# A minibinder for an aspartate/glutamate racemase family protein

The starting design is a helical minibinder of 65 residues, modelled against a mostly helical patch on an aspartate/glutamate racemase family protein from Candidatus Saccharibacteria.

Target sequence: MKQRIIIIGGMGPQASLELHRRIIRRTSANGARDGTDFPYIVHLSLPVPDFIANESRRSEALEIIINELKNISASIDDVIIIACNTAHLLQPDIERQLNIRITSMVDTAIDYVSRYYKTIRLLASPTTIRTGLYGKPLKAAGVTVLTPDKDEEQALEVIIRAVISGQAIPQSALDKIPIITQSEQANATNHPPVLLGCTELSCAFAKKPNTIDPMNILINHLSAQMSAIAKPDNKPETTVKSNSSYQITPSA

Starting binder sequence: MSEEEYENIKEIIVEEPEEEFLGFLSWFGYRMRTGNPTPEQKKELLELFKEHRPQFAEYAKETLQ

Here is the predicted structure of the unmutated complex.
Amino acid sequence: MKQRIIIIGGMGPQASLELHRRIIRRTSANGARDGTDFPYIVHLSLPVPDFIANESRRSEALEIIINELKNISASIDDVIIIACNTAHLLQPDIERQLNIRITSMVDTAIDYVSRYYKTIRLLASPTTIRTGLYGKPLKAAGVTVLTPDKDEEQALEVIIRAVISGQAIPQSALDKIPIITQSEQANATNHPPVLLGCTELSCAFAKKPNTIDPMNILINHLSAQMSAIAKPDNKPETTVKSNSSYQITPSA
Amino acid sequence: MSEEEYENIKEIIVEEPEEEFLGFLSWFGYRMRTGNPTPEQKKELLELFKEHRPQFAEYAKETLQ
């Protein structure tokens, strides 16, 4: 039976949908052609309480996640990922209670940053910064982490909420984080790279230069670990084409 | 793991405010599995948890086994 990828998502749903989409796109880019070439994915888009803005609701969110993982019989044999940076605070409890292993977007990003950079600028929710989710492991690895000032924190919260709700991001919020929003100047500078420490920021800013995107790092890591999204089949496919060149209508 | 990283980990266990410790804790299990700490390092880290973070000592024991 094909190994399952379980996406713990819905926190927010736009970001977990984007992670699912990027997995599929990477599989296509690696040469998948038929439905059977794509991975077996279980996407749990869970309407859990927003514990990112309200830490007192953490245990309620944990209970929902654990119960739904039990309902699908999640096990150590599954590839289990969380599509929310802050929700990784729940990872130790989930792993202990269910005796499973989560492949962490946060841990894989920490490994990547530790290997290639001495300094990064972290953009993340206030909860992610306050709890040290990226900051303390990176400090342990000897990486200097530059965090947002108060105005930037407020702007980031506005941006994150706009992405969660599917609304347009206010320009006034974008104007307050010029290092990420002024692409021409970012390309010409030696600024530290910007770690997108929130999956909503991965949605909003992944195309910006000089950024480190944990979603992409996780997908690269999964691609290296799993046959289902590994390199394309190297069959000599050549464009033998069809020099006879009849275009048959779709049923052909 | 490097001696520098090991010393930084000890410093975090001893000195960091508890609110900021939760993020470290979520990563700690991963890093103990991937960083190949020595038996002596594991023993020292467990003792630091017992002394400075007793509320997490059982988690540390399970993680460092």

All structures and binding outcomes here are computed predictions, with nothing measured at the bench.

The binder's second helix supplies most of the contacts. Its Trp27 rests against target Ile110, Pro137 and Ala140, while its Tyr30 lies against target Asp107 and hydrogen-bonds to Asp111. Binder Gly23 shares a backbone hydrogen bond with target Thr131, binder Ser26 meets target Pro92, and binder Arg33 sits beside the like-charged target Arg101. The binder's Glu16, Glu20 and Phe24 gather around target Lys136, both glutamates forming salt bridges.

From the first helix, Asn8 and Ile12 reach target Ala140. From the fourth, Tyr59 leans on target Pro92 and Arg96, and binder Glu62 pairs with that arginine. This design is the current lead at the outset, and every change is made in the binder.

Variant 1. The change p.Leu22Ile leaves predicted binding about level. In the second helix, leucine only brushes target Arg58, Leu89 and Thr131, and isoleucine still brushes the latter two. Binder Ser26 also picks up target Gln91. Similar hydrophobic side chains seem interchangeable here, and the current lead stays.

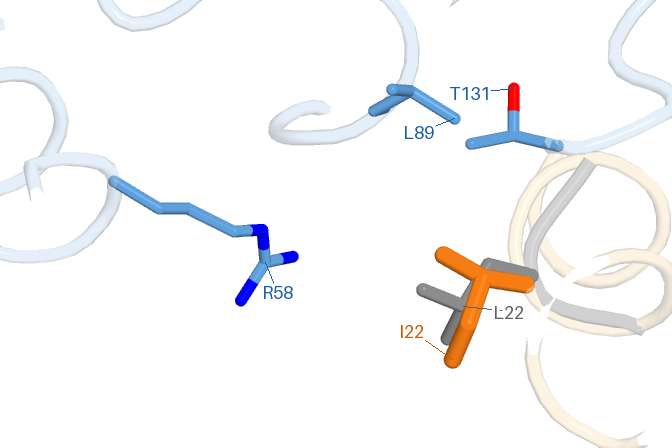
The p.Leu22Ile site, with the old side chain in gray, the new one in orange, and target Arg58, Leu89 and Thr131 in blue. In every panel, a dashed line is a polar contact in that particular model; the text counts only contacts that most of the models share.

Variant 2. With p.Glu5Phe comes a large predicted loss. The glutamate, in the first helix, grazes target Ala140, whereas phenylalanine presses against Ala140 and Ala141. The added contact does not explain the loss, though giving up a charged, helix-friendly residue at the rim may matter.

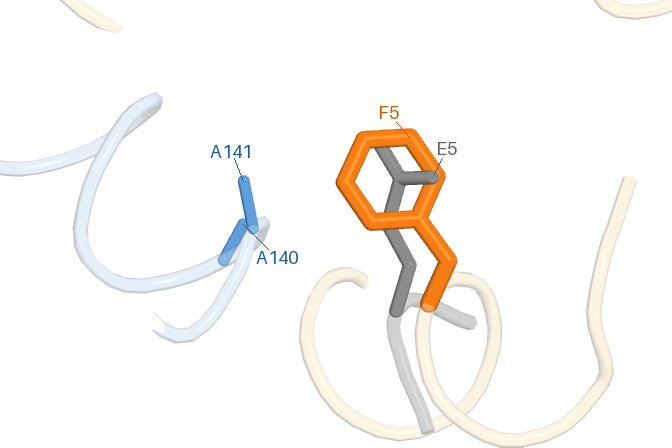
The p.Glu5Phe change beside target Ala140 and Ala141.

Variant 3. A large predicted loss follows p.Ser26Tyr. Serine rests on target Pro92, while tyrosine spreads across His88, Leu89, Gln91, Pro92, Val106, Asp107 and Leu133, hydrogen-bonding to Gln91, Ser104 and Asp107. Meanwhile, binder Tyr59 and Glu62 lose their hold on the target's Pro92 and Arg96 patch. The bulky ring may win its contacts by levering the fourth helix away.

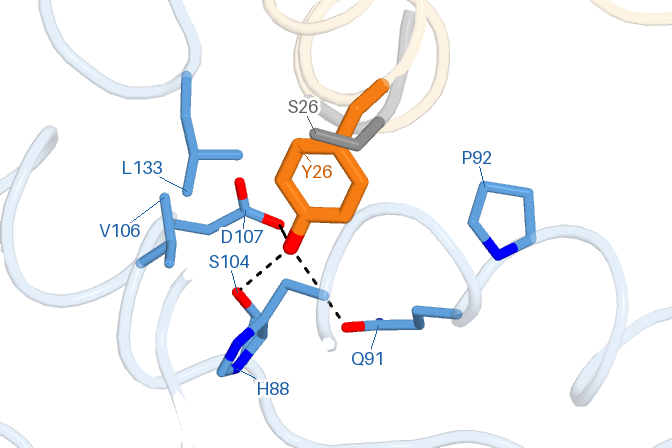
The p.Ser26Tyr change among target His88, Gln91, Pro92, Ser104, Val106, Asp107 and Leu133.

Variant 4. Combining p.Glu16Val + p.Gly23Asp + p.Leu25Ala + p.Ser26Lys gives a large predicted loss, and the binder cannot be placed reliably. Valine cannot keep the loop glutamate's salt bridges to target Lys136 and Lys139. Larger side chains at binder positions 23 and 26 could crowd target Thr131 and Pro92, while alanine shortens a residue that skims Pro92. No single change can be blamed.

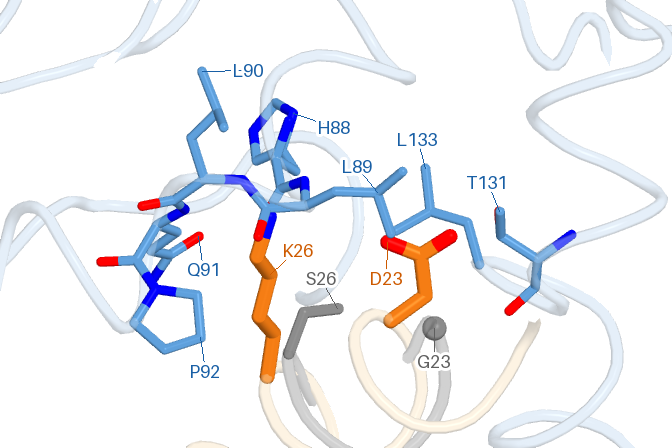
The p.Gly23Asp and p.Ser26Lys changes laid onto the current lead's pose, near target His88 through Pro92, Thr131 and Leu133.

Variant 5. For p.Val14Thr, the prediction is essentially unchanged. Neither side chain at this first-helix position keeps contact with the target, and threonine's similar branched shape probably makes it an easy substitute. The current lead keeps valine.

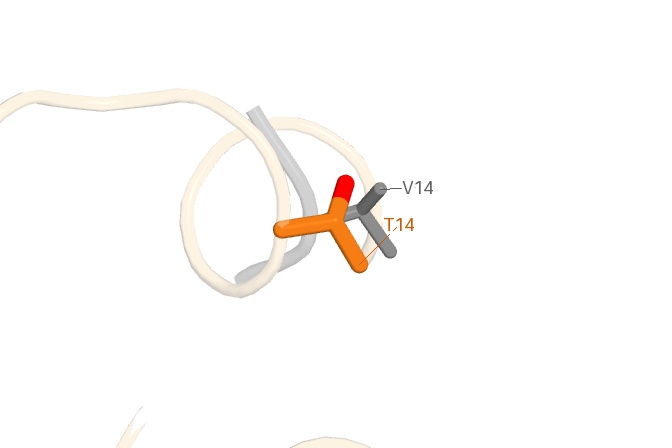
The p.Val14Thr site, with no target residue close enough to draw.

Variant 6. Adding a hydroxyl through p.Phe24Tyr produces a large predicted loss. Phenylalanine lies against target Lys136, but the tyrosine variant has no dependable pose to compare. One possibility is that the hydroxyl enters a snug, nonpolar space without a hydrogen-bond partner.

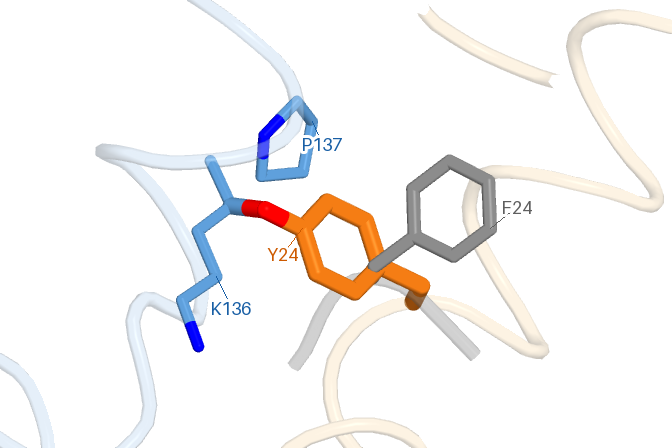
The p.Phe24Tyr change beside target Lys136 and Pro137.

Variant 7. The change p.Leu25Ile brings a predicted gain. Both side chains make only glancing contact with target Pro92, so the contacts offer no explanation. Isoleucine branches closer to the backbone and might subtly adjust how the second helix sits. This variant becomes the current lead, carrying Ile25 forward.

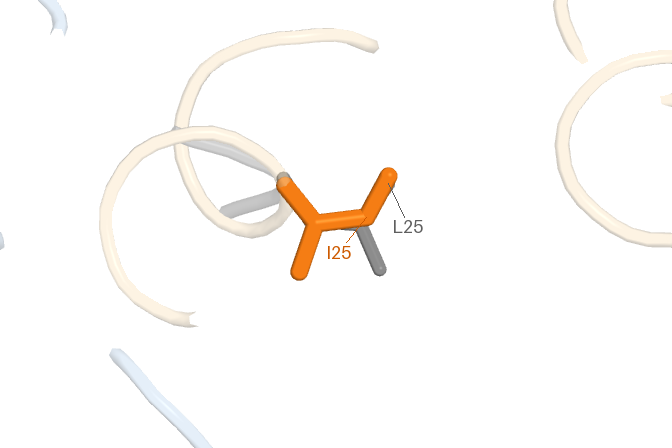
The p.Leu25Ile site, with no target residue within drawing range.

Variant 8. Predicted binding holds roughly steady with p.Glu4Gln. Neither residue, early in the first helix, has a lasting target contact, which suggests that this particular charge matters little. The change is not kept.

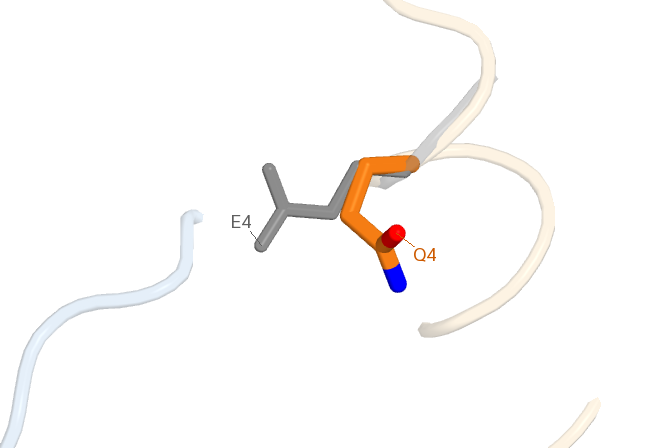
The p.Glu4Gln site, with no target residue near enough to show.

Variant 9. Introducing p.Glu62Tyr results in a predicted loss. Tyrosine still lies against target Arg96, but the glutamate's salt bridge is gone, and binder Tyr59 loses contact with the same arginine. An acid appears to suit this fourth-helix position better than a neutral ring.

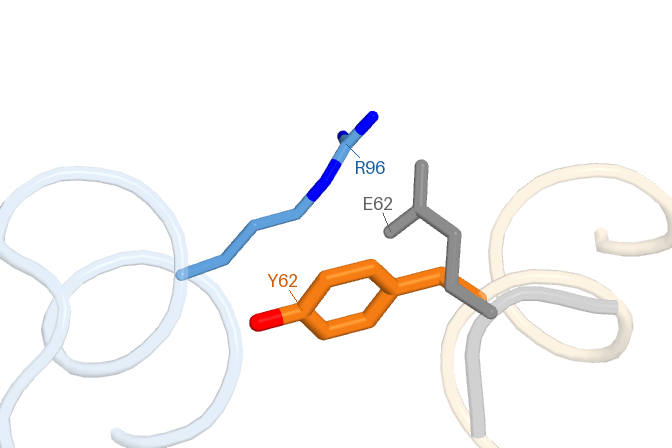
The p.Glu62Tyr change next to target Arg96.

Variant 10. Together, p.Ser26Gly + p.Tyr59Lys + p.Lys61Glu + p.Glu62Asp amount to a predicted loss. Gly26 only skims target Pro92 and Asp107, and binder Lys59 trades the ring's contacts for a salt bridge to target Asp93. Binder Asp62 preserves the pairing with target Arg96, while position 61 stays off the interface. Binder Ile12 and Phe24 add contacts with target Lys136 and Pro137, respectively. Thinner packing around Pro92 may contribute to the loss, but no change is isolated.

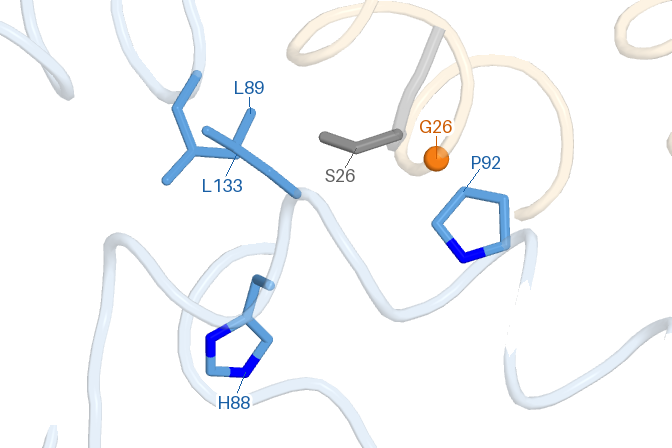
The p.Ser26Gly change near target His88, Leu89, Pro92 and Leu133.

Variant 11. The outcome of p.Leu64Val is a large predicted loss. Neither residue holds a target contact, yet binder Glu20 stops packing against target Lys136, and binder Glu19 loses the packing and salt bridge it has with target Arg130 in the current lead. Valine is shorter and less suited to helices, so an indirect effect through the fourth helix and the fold is plausible.

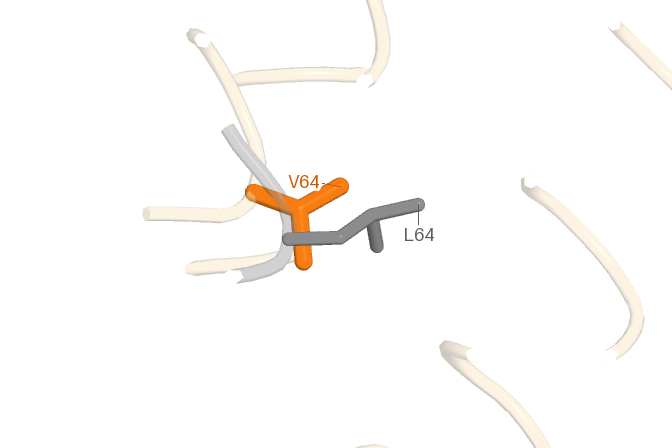
The p.Leu64Val site, with no target residue close enough to appear.

Variant 12. The set p.Glu5Asp + p.Phe24Tyr + p.Tyr30His + p.Arg33His yields a large predicted loss and no trustworthy pose. Histidine at position 30 may fall short of target Asp111, whatever is gained by easing the repulsion between binder Arg33 and target Arg101. However, p.Phe24Tyr already caused a large loss alone, so the other changes cannot be judged.

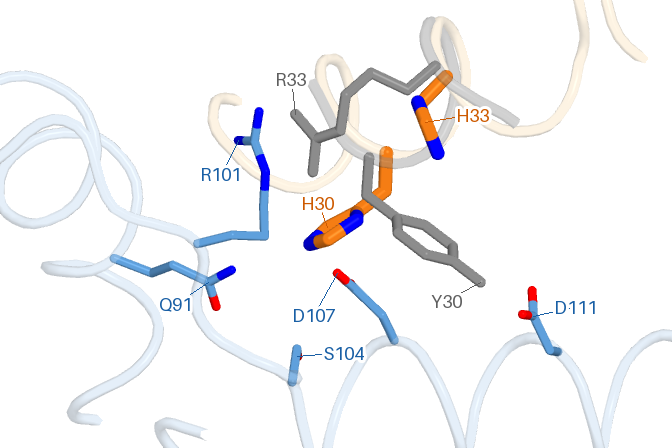
The p.Tyr30His and p.Arg33His changes laid onto the current lead's pose, with target Gln91, Arg101, Ser104, Asp107 and Asp111.

Variant 13. With p.Glu5Asp + p.Phe21Tyr + p.Leu22Glu + p.Tyr30Phe, the predicted loss is large and the binder's placement uncertain. Phe30 lacks the hydroxyl that bonds to target Asp111, and binder Glu22 puts a charge where leucine now rests on target Thr131. Either could hurt, as could the changes at lightly contacting positions 5 and 21.

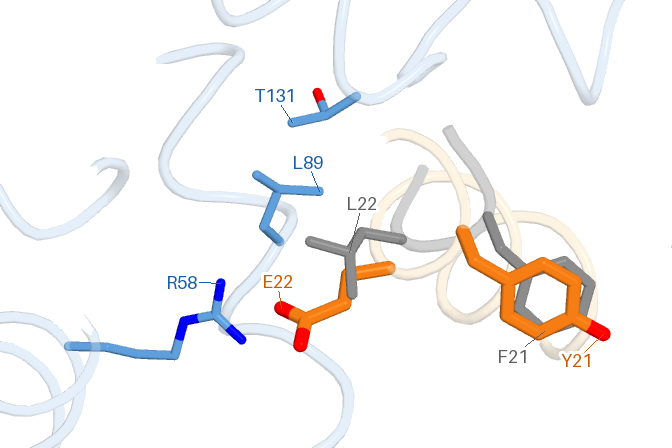
The p.Leu22Glu and p.Phe21Tyr changes laid onto the current lead's pose, with target Arg58, Leu89 and Thr131.

Variant 14. Making p.Asn8Phe leads to a large predicted loss. In the current lead, asparagine hydrogen-bonds to the backbone of target Lys139 and Ala140. Phenylalanine touches both, but its ring cannot supply those bonds. Although binder Glu5 gains contact with Ala140, binder Ile12 loses it, and the bridge from binder Glu16 to Lys139 breaks. The amide probably helps anchor the first helix.

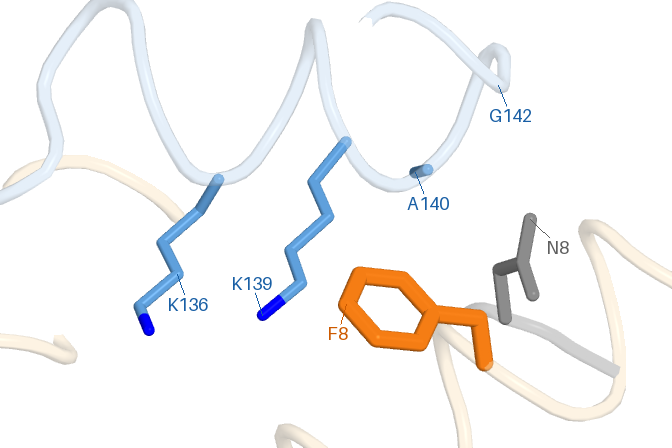
The p.Asn8Phe change among target Lys136, Lys139, Ala140 and Gly142.

Variant 15. A predicted loss accompanies p.Glu5Gln. Glutamine brushes target Ala141 as well as Ala140, too small a difference to explain the result. Because the side chains are nearly the same size, the missing negative charge is a likely factor, perhaps through its stabilizing effect near the start of a helix.

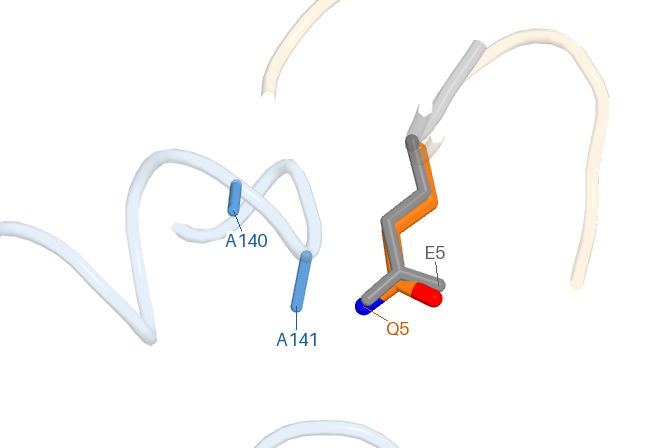
The p.Glu5Gln change beside target Ala140 and Ala141.

Variant 16. The combination p.Phe21Leu + p.Lys43Ala + p.Tyr59Glu + p.Thr63Ala delivers a predicted gain. Leu21 grazes target Thr131 as phenylalanine did, and binder positions 43 and 63, in the third and fourth helices, remain off the interface. Glu59 touches target Pro92 and Arg96 more lightly than tyrosine. Binder Ile12 gains target Lys136 and Lys139, while binder Asn8 loses its bond to Lys139. An acid near Arg96 and helix-favoring alanines could both help, but the credit cannot be divided. All four changes enter the current lead.

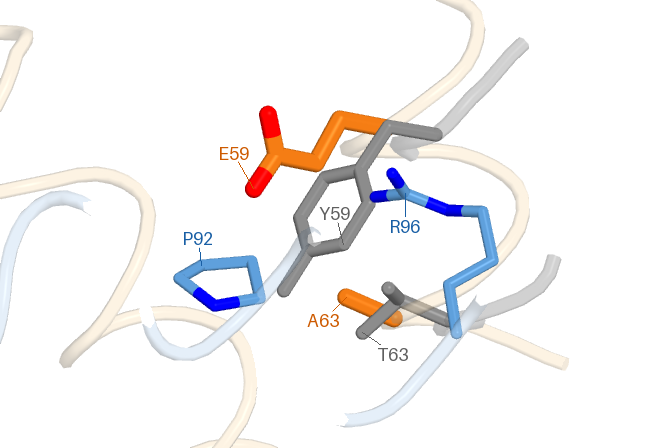
The p.Tyr59Glu and p.Thr63Ala changes, with target Pro92 and Arg96.

Variant 17. For p.Glu5Trp + p.Glu19Tyr + p.Glu20Gln + p.Ser26Phe, the result is a large predicted loss, and the binder shifts on the target. Trp5 reaches target Ser114, Ala140 and Ala141, and binder Phe26 meets target Pro92 and Asp107. Binder Tyr19 stays against target Arg130, while binder Gln20 hydrogen-bonds to target Lys136 and the backbone of Ile129 and Arg130, but both positions lose their salt bridges. Lost charge and added bulk may share the blame.

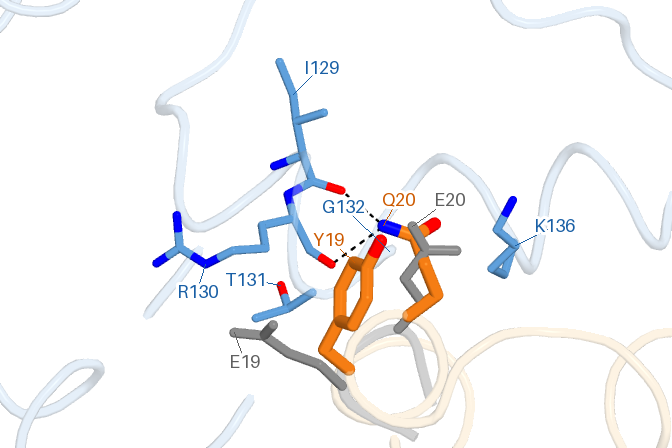
The p.Glu20Gln and p.Glu19Tyr changes near target Ile129, Arg130, Thr131, Gly132 and Lys136.

The best design overall is variant 16, which carries p.Phe21Leu + p.Leu25Ile + p.Lys43Ala + p.Tyr59Glu + p.Thr63Ala. It shows a large predicted gain over the start, with a confidently modelled interface.

Final binder sequence: MSEEEYENIKEIIVEEPEEELLGFISWFGYRMRTGNPTPEQKAELLELFKEHRPQFAEEAKEALQ

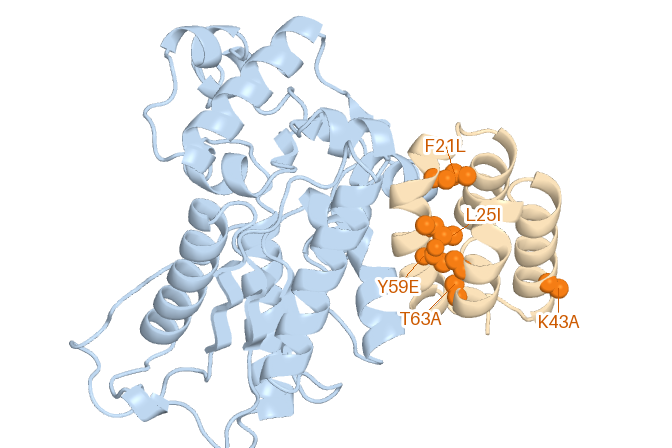
The final complex, with the target in pale blue, the binder in pale orange, and side chains that differ from the start as orange spheres.

For this target, the predictions favor a binder whose second helix carries the interface: Trp27 against target Ile110, Pro137 and Ala140, a phenylalanine at position 24 beside target Lys136, and Tyr30 bonded to target Asp111. The favored design keeps small residues, Gly23 and Ser26, facing target Thr131 and Pro92, with an aliphatic side chain at binder position 22 and isoleucine at 25. Support for Trp27 is purely structural, and Gly23 and Tyr30 change only in combinations.

Around that core, the predictions favor binder acids facing target bases: Glu16 with Lys136 and Lys139, Glu19 with Arg130, Glu20 with Lys136, and Glu62 with Arg96. The first helix does best with glutamate at position 5, a hydrogen-bonding asparagine at 8 and the hydrophobic contacts of the unvaried Ile12.

The predictions argue against aromatic rings at binder positions 5, 8, 26 and 62, a hydroxyl on Phe24, and valine in place of Leu64, even though it lies off the interface. Extra contact alone is a poor guide here, especially when it displaces existing salt bridges or hydrogen bonds.